# A minibinder for a predicted acetyltransferase from Peptoniphilus ivorii

We start with a 79-residue minibinder that lays two helices against its target, a predicted acetyltransferase from Peptoniphilus ivorii. Every structure and every verdict on binding here is computed rather than measured.

Here is the target: MKFTESLPAVEAYNALRLSSGIGNAKAPAQVRRALAGSLYVISGYDGEKLVAMGRIVGDGGITYGIADVMVDRAYQGKGLGEEIVSRIDDWLDANTEGECFIMLLANAGAARFYARHGFRYVDPKMVGMLRT

And here is the starting binder: SEDDVDRDSEAGRAIRQAISRLLRRLLKEAIALRDQGRPEAPELIGELKALLRALSSGSMPFSEVRRRAEEIERRIAAV

Co-folded model of the target and the binder:
Amino acid sequence: MKFTESLPAVEAYNALRLSSGIGNAKAPAQVRRALAGSLYVISGYDGEKLVAMGRIVGDGGITYGIADVMVDRAYQGKGLGEEIVSRIDDWLDANTEGECFIMLLANAGAARFYARHGFRYVDPKMVGMLRT
Amino acid sequence: SEDDVDRDSEAGRAIRQAISRLLRRLLKEAIALRDQGRPEAPELIGELKALLRALSSGSMPFSEVRRRAEEIERRIAAV
Repeated sequence: MKFTESLPAVEAYNALRLSSGIGNAKAPAQVRRALAGSLYVISGYDGEKLVAMGRIVGDGGITYGIADVMVDRAYQGKGLGEEIVSRIDDWLDANTEGECFIMLLANAGAARFYARHGFRYVDPKMVGMLRT
Repeated sequence: SEDDVDRDSEAGRAIRQAISRLLRRLLKEAIALRDQGRPEAPELIGELKALLRALSSGSMPFSEVRRRAEEIERRIAAV
């Protein structure tokens, strides 16, 4: 298993979206903008097959989001998600300064996993809000 | 001594920022060693992250954080 910060090909990204179950494929131009606009992308390969990834978006100063933490269903339960989040956490420690707002949306089954990596539910006085 | 400075003063915040920059530089170097496959890197990364937490919480004097960071720097250089 090999991890790299090189951006994955558009087709590989979309294949992983489908195989991980996170959602549908996205238009190629949208994928290119999203990957190019990320502060950090970490990708895991089995040979030439993209099987895991995650990325950090944000303004580089105050507000950051973690997105596209995805593992191919056939590769789940093998510690790949942990490795992706660990590398994201390392990047955050190395590249953020002062208090920052660092957020993600997790499905309910992943909350305990993210809690082991220093994330917590939002305050009782705050909720997450989605547009659309 | 830097340990005598009020941590909440402008001078204390400047000292903390300087030590933090040192730790983050070293953390980037240790991460690069991990990317090269060096078996020493995971321990170095863990120690640097623990020092960042200790610096942030105030649980360790500035001079002790700096001393440990410099020790880690020598260990990185020896890899």

The binder sits mainly on a target helix that displays Arg87, Asp89, Asp90, Trp91, Asp93 and Ala94, followed by a loop carrying Thr96 and Glu97. The target's Thr4 and Glu5 lie to one side. The binder's first helix presents Arg24, Leu27, Lys28, Ile31, Arg34 and Asp35 to this largely acidic surface, and its second helix adds Lys49 and Leu52. We compare each mutant with the current lead, the best design so far, which at first is this one.

1. We begin with L27I. The binder's Leu27, on the first helix, rests against the target's Asp93 and Ala94. This mutant is predicted to bind far more weakly than the current lead, and no reliable placement on the target emerges. Isoleucine has the same atoms as leucine but branches next to the backbone, so shape probably matters here as well as hydrophobicity.

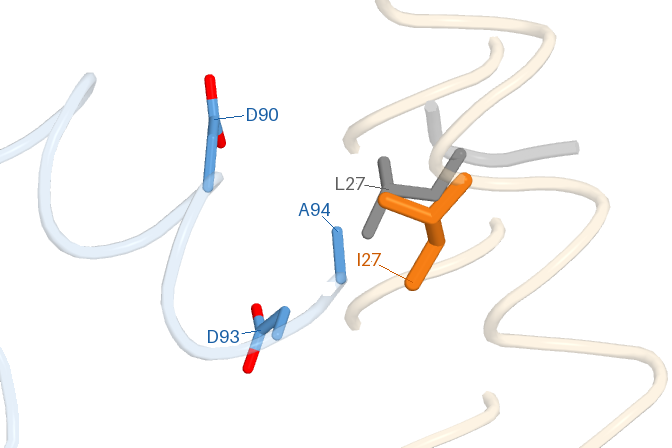
L27I beside target Asp90, Asp93 and Ala94, with the old side chain in gray, the new one in orange and the target's residues in blue. Each close-up shows one of several predicted models, with close polar atoms joined by dashes; some don't hold up in repeat predictions, and the text doesn't count them.

2. Next is Q36E, at a first-helix glutamine that makes no lasting contact with the target. With this substitution, the modelled association seems to hold. The glutamate also stays clear of the target, which may be why its charge is tolerated. We keep the starting design.

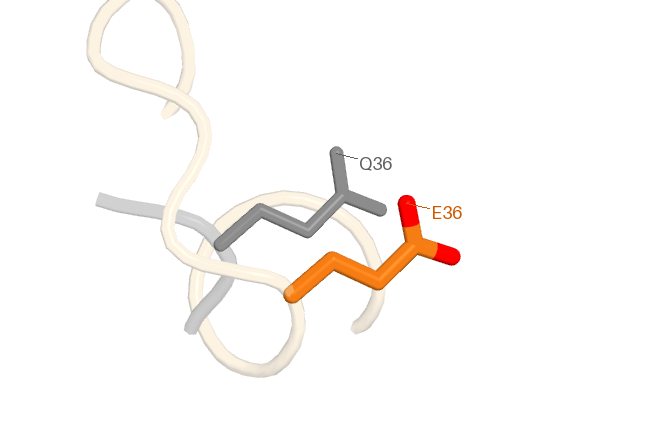
Q36E, with no target residue near enough to be drawn.

3. In R21Q/K28S, we replace the binder's Arg21, which grazes target Glu97, and Lys28, which lies against target Ala94. Predicted binding drops. Gln21 has no stable contact, and Ser28 only brushes the alanine. Shorter reach and less positive charge facing an acidic surface could both contribute, and this mutant cannot separate the two substitutions.

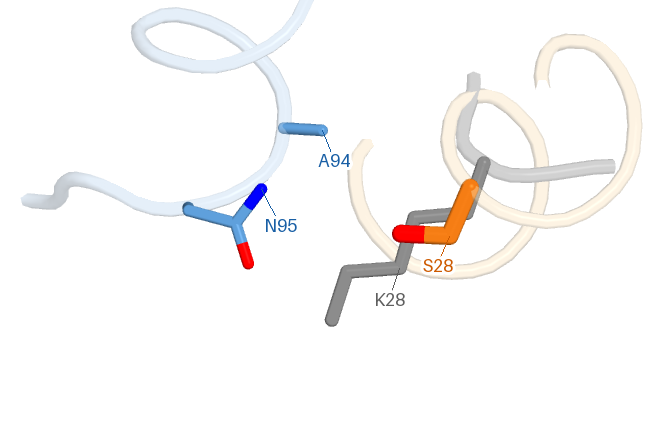
K28S beside target Ala94 and Asn95.

4. Now take R24Y. The binder's Arg24 lies along the target's Ala94 and Glu97 and forms a salt bridge with that glutamate. Given tyrosine, the binder is expected to bind far worse, and it has no dependable docked position. A rigid, bulky ring probably fits poorly where a flexible chain ran beside the end of the target helix.

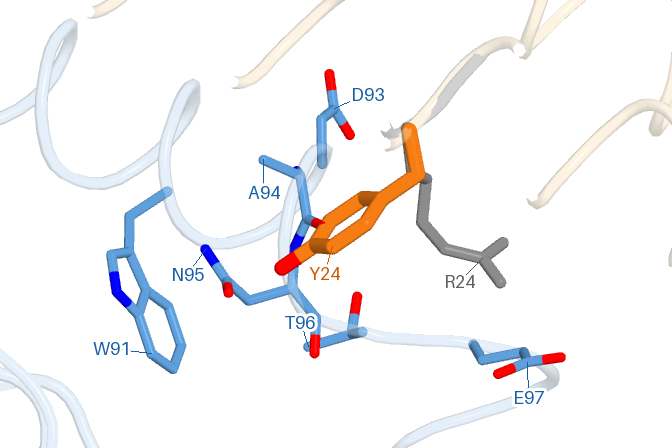
R24Y with target Asp93, Ala94, Thr96 and Glu97.

5. D35G/I45N alters both binder helices. Asp35 sits near the like charge of target Glu5, while Ile45, on the second helix, just reaches target Asp90. This mutant is computed to bind far more weakly than the current lead, with no convincing complex to inspect. Glycine and asparagine are both poor helix formers, so either might unsettle the binder itself.

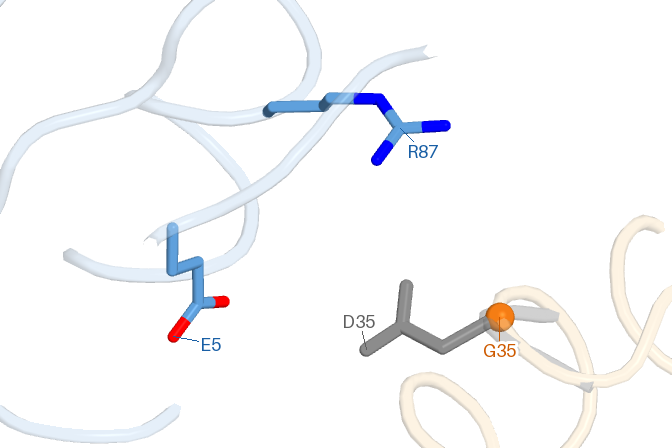
D35G near target Glu5 and Arg87.

6. K49G removes a second-helix side chain that forms salt bridges with the target's Asp89, Asp90 and Asp93. With glycine there, the predicted association seems to deteriorate sharply, and the binder's placement becomes uncertain. The lysine plausibly anchors this helix to the acidic cluster, although glycine may also loosen the helix.

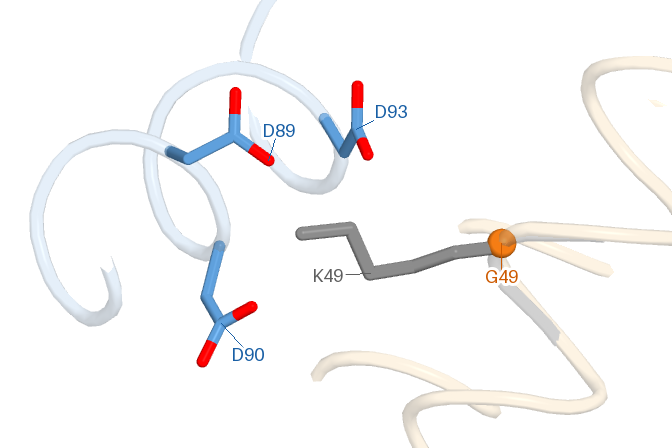
K49G facing target Asp89, Asp90 and Asp93.

7. I31V trims a carbon from the binder's Ile31, which leans on target Asp90. Modelled binding, given valine, drops. Val31 now only skims the aspartate, which suggests that this position needs enough length to reach across to the target helix.

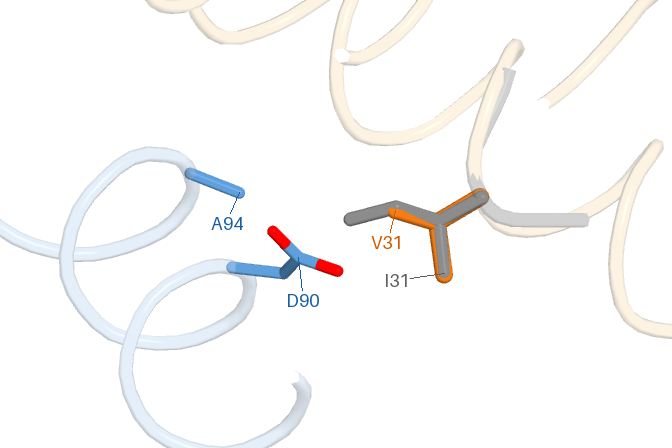
I31V beside target Asp90 and Ala94.

8. I31M/Q36E replaces that same isoleucine over target Asp90, together with the binder's noncontacting Gln36. Given this pair, the binder is predicted to bind better. Met31 still rests on Asp90, and Glu36 stays out of contact. Since Q36E alone made little difference, methionine probably supplies the gain, perhaps because its long, flexible chain settles more comfortably on the surface. Both substitutions go forward in the current lead.

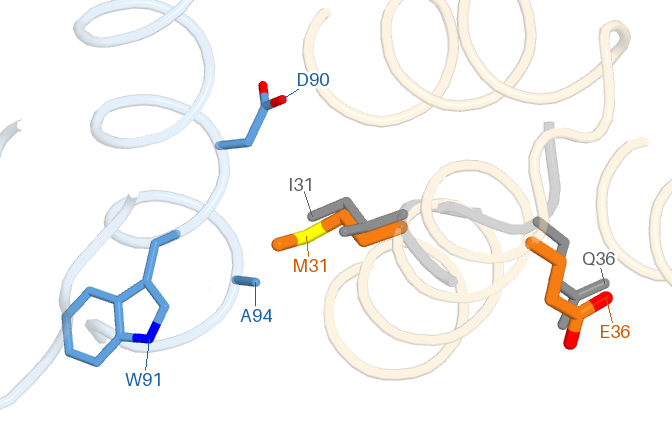
I31M/Q36E with target Asp90, Trp91 and Ala94.

9. M31L/K49R changes the binder's Met31, on target Asp90, and Lys49, paired with the target's aspartate cluster. This mutant is predicted to bind far more weakly than the current lead, and it docks differently. Leu31 loses steady contact. Arg49 now hydrogen bonds to the target backbone at Asp93 and Thr96, touches Ala94 and pairs with Glu97. These new contacts apparently do not make up for the old arrangement, though we cannot say which substitution drives the shift.

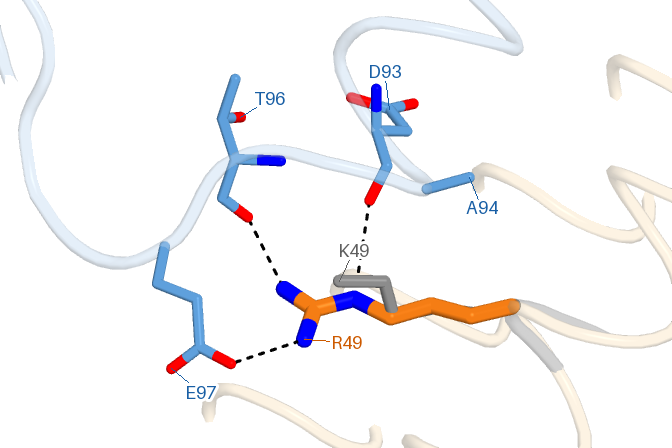
K49R with target Asp93, Ala94, Thr96 and Glu97.

10. Consider R24K/K28F. Both original binder residues lie against target Ala94, and Arg24 also pairs with target Glu97. With these substitutions, the computed association seems to deteriorate badly, leaving no trustworthy bound structure. Lysine may not reproduce arginine's geometry, or phenylalanine may crowd the alanine while giving up a useful charge.

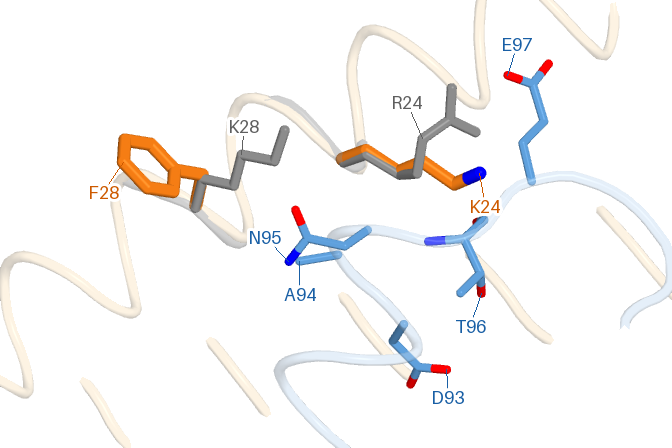
R24K/K28F near target Asp93, Ala94 and Glu97.

11. We come to D35L. In the current lead, the binder's Asp35 forms a salt bridge with target Arg87 but also sits close to the negative charge of target Glu5. Predicted binding, given leucine, rises. Leu35 nestles against Glu5, and the binder's Met31 gains contact with target Trp91. Relief of repulsion and added packing seem to outweigh the lost salt bridge. This mutant becomes the current lead.

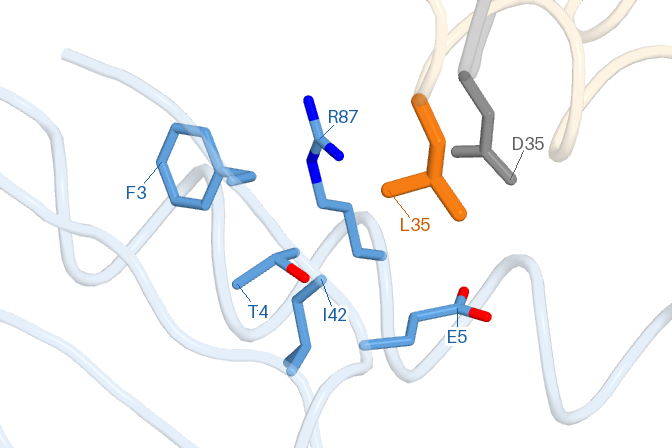
D35L among target Phe3, Thr4, Glu5 and Arg87.

12. L27I/R34Y replaces the binder's Leu27, over target Asp93 and Ala94, and Arg34, which pairs with target Asp90 and lies against target Arg87 despite their like charges. Given both, the binder is expected to bind far worse, and it finds no clear seat. L27I was already very damaging alone, so we learn little about the tyrosine.

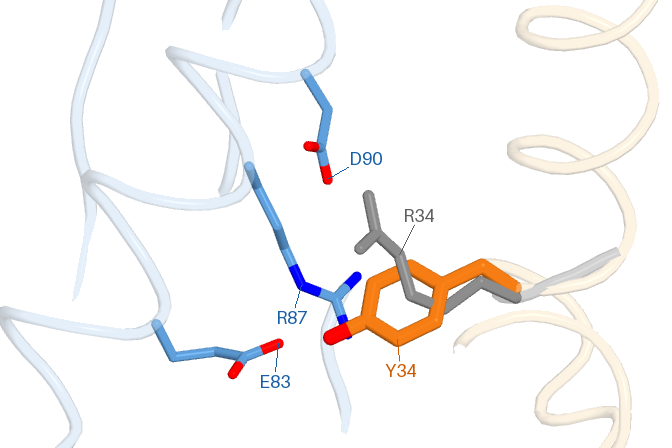
R34Y near target Glu83, Arg87 and Asp90.

13. R24Q/E29Q neutralizes two first-helix residues: Arg24, which touches target Ala94 and pairs with target Glu97, and Glu29, which has no regular target contact. This mutant is predicted to bind more strongly and becomes the current lead. Gln24 stays against Ala94 and hydrogen bonds to the target backbone at Asp93 and Thr96, while the binder's Arg21 takes over the salt bridge to Glu97. That exchange is an appealing explanation. However, although Gln29 remains out of contact, removing a negative charge there could also help, so the credit stays with the pair.

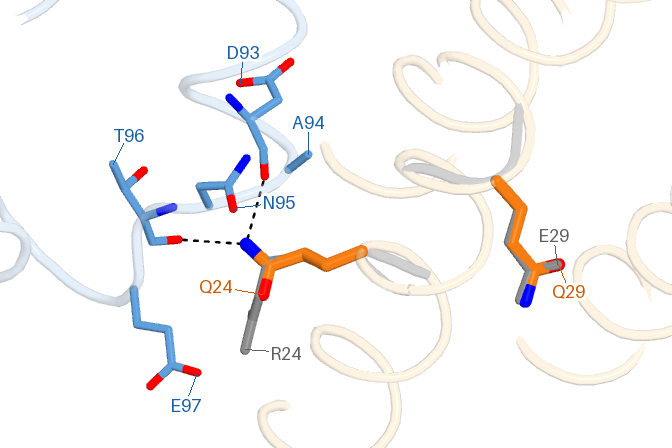
R24Q/E29Q with target Asp93, Ala94, Thr96 and Glu97.

14. L27I/K49E alters the binder's leucine on target Asp93 and Ala94, and reverses the charge facing target Asp89, Asp90 and Asp93. The modelled association seems to deteriorate severely, with no credible docking. We would expect those aspartates to repel a glutamate, but L27I could account for the loss by itself.

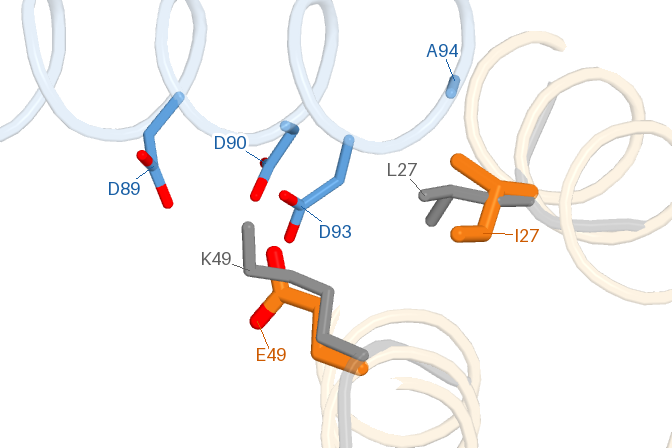
L27I/K49E beside target Asp89, Asp90, Asp93 and Ala94.

15. In K28R/R34D, the binder residues replaced are Lys28, against target Ala94, and Arg34, against target Arg87 and paired with Asp90. Computed binding drops steeply, and the complex is no longer well defined. The likelier cause is an aspartate facing the arginine's former acidic partner, though neither substitution is tested alone.

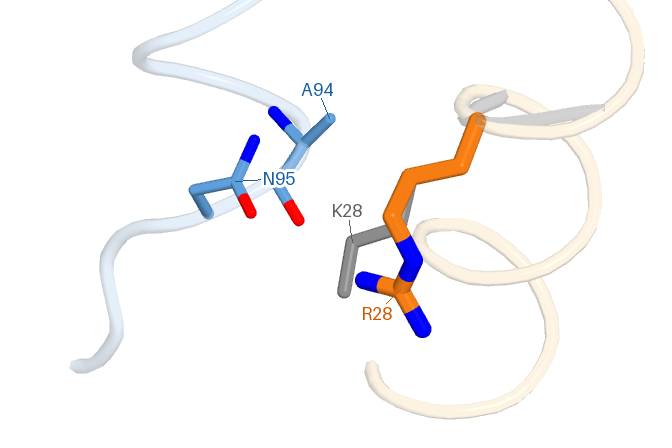
K28R beside target Ala94 and Asn95.

16. R34K/I45V keeps the chemical class of two binder residues near target Asp90: Arg34, its salt bridge partner, and Ile45, which lightly touches it. Given this pair, the binder is predicted to bind far worse, with no secure placement. Perhaps lysine lacks the reach and broad charged head of arginine, or valine supports the second helix less well. We have no new contacts to decide between these ideas.

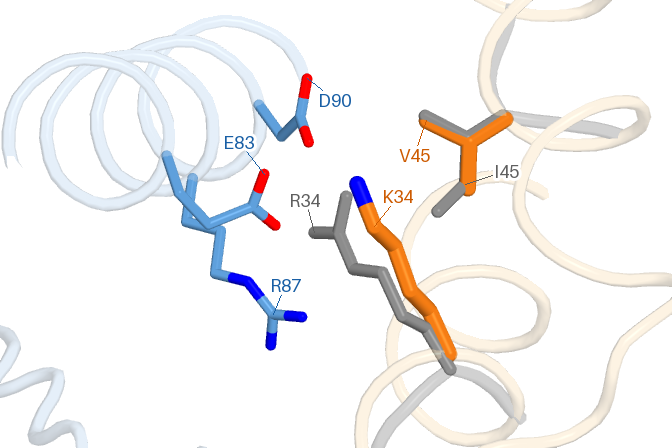
R34K/I45V with target Glu83, Arg87 and Asp90.

17. L35E puts an acid where the binder's Leu35 rests on target Thr4 and Glu5. This mutant is computed to bind about as strongly as the current lead. Glu35 keeps that packing and hydrogen bonds to Thr4 and to the backbone of Glu5, but it also approaches Glu5's negative charge. The bonds and the repulsion may roughly cancel. We keep leucine.

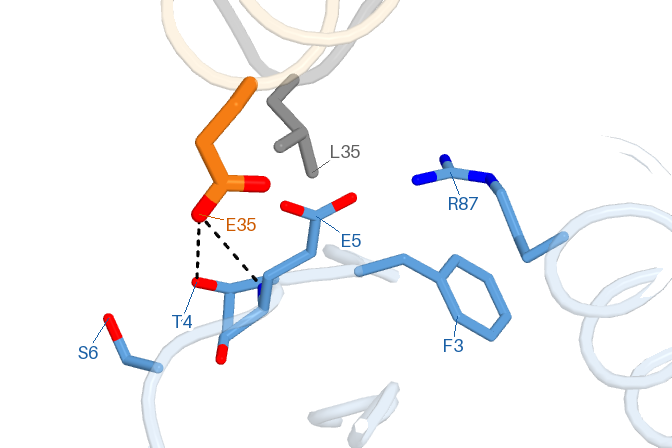
L35E among target Phe3, Thr4, Glu5 and Arg87.

18. Q24R/I45L replaces the binder's Gln24, bonded to the target backbone at Asp93 and Thr96, and Ile45, at the edge of target Asp90. The predicted association seems to deteriorate greatly. Arg24 reclaims target Glu97, while the backbone bonds and Arg21's salt bridge disappear. Yet Leu45 presses on Asp90, the binder's Arg34 gains bonds to target Glu83 and Ser86, and its Leu35 reaches target Phe3. The contacts do not readily explain so large a loss. The Gln24 arrangement may be worth more than these additions, or Leu45 may carry a cost of its own.

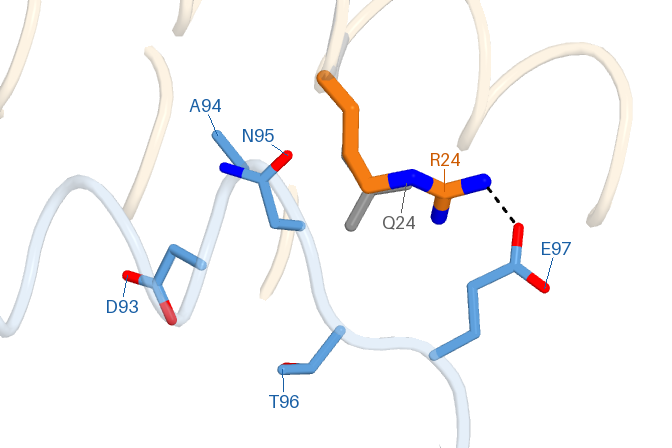
Q24R with target Asp93, Ala94, Thr96 and Glu97.

19. K28S, now on its own, shortens the binder lysine that lies across target Ala94. Predicted binding, given serine, drops a long way, and no reliable bound position remains. The lysine's packing, charge and helix preference may all contribute. This also suggests that serine played a part in the earlier R21Q/K28S result, although that was in a different background.

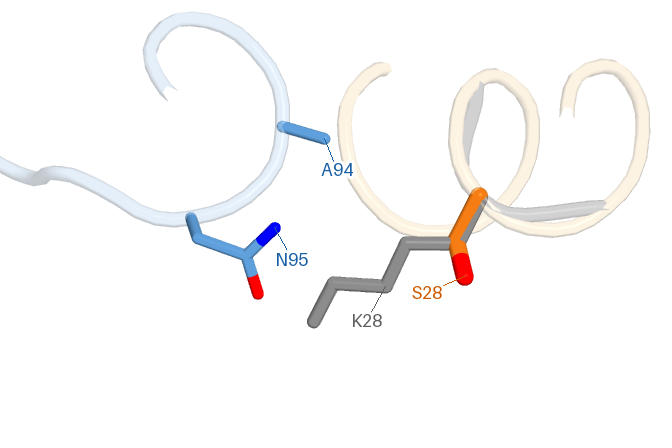
K28S next to target Ala94 and Asn95.

The best design overall is therefore mutant 13, which carries R24Q/E29Q/I31M/D35L/Q36E relative to the start. It is predicted to bind far better than the starting design, and its interface is modelled with confidence.

Here is its sequence: SEDDVDRDSEAGRAIRQAISRLLQRLLKQAMALRLEGRPEAPELIGELKALLRALSSGSMPFSEVRRRAEEIERRIAAV

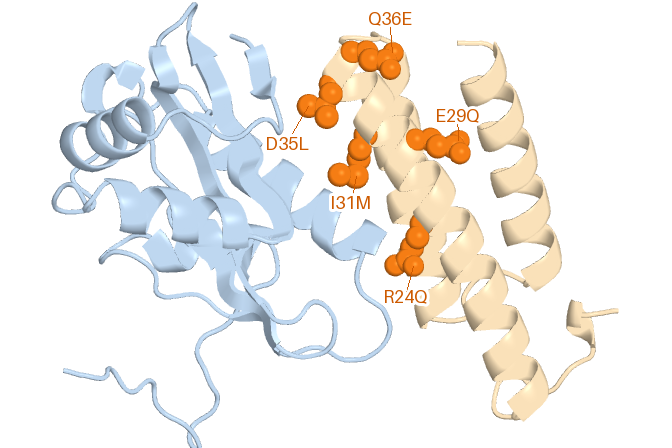
The whole final complex, with the target in pale blue, the binder in pale orange and the side chains that differ from the start as orange spheres.

So what does this target want from a binder? The predictions favor well-placed positive charges: the binder's Lys49 against target Asp89, Asp90 and Asp93, its Arg34 against Asp90, and its Arg21 against Glu97. Between them, they favor side chains long enough to lie snugly on the target helix. The binder's Leu27 and Leu52 cover target Asp93, Leu27 and Lys28 cover target Ala94, and Met31 spans target Asp90 and Trp91.

At one end of the site, the predictions favor glutamine at binder position 24, bonding to the target backbone, though we only see it together with Gln29. At the other end, position 35 does better with leucine than with aspartate, and glutamate serves about equally well, so reaching target Thr4 and Glu5 appears to matter more than being nonpolar.

They argue against isoleucine at binder position 27, valine at 31, tyrosine at 24, serine at 28 and glycine at 49. Every mutant that swaps lysine and arginine, reverses the charge at 34 or 49, or alters Ile45 also fares far worse in the predictions. Each of those carries a second substitution, so they are grounds for caution without being verdicts on any single residue.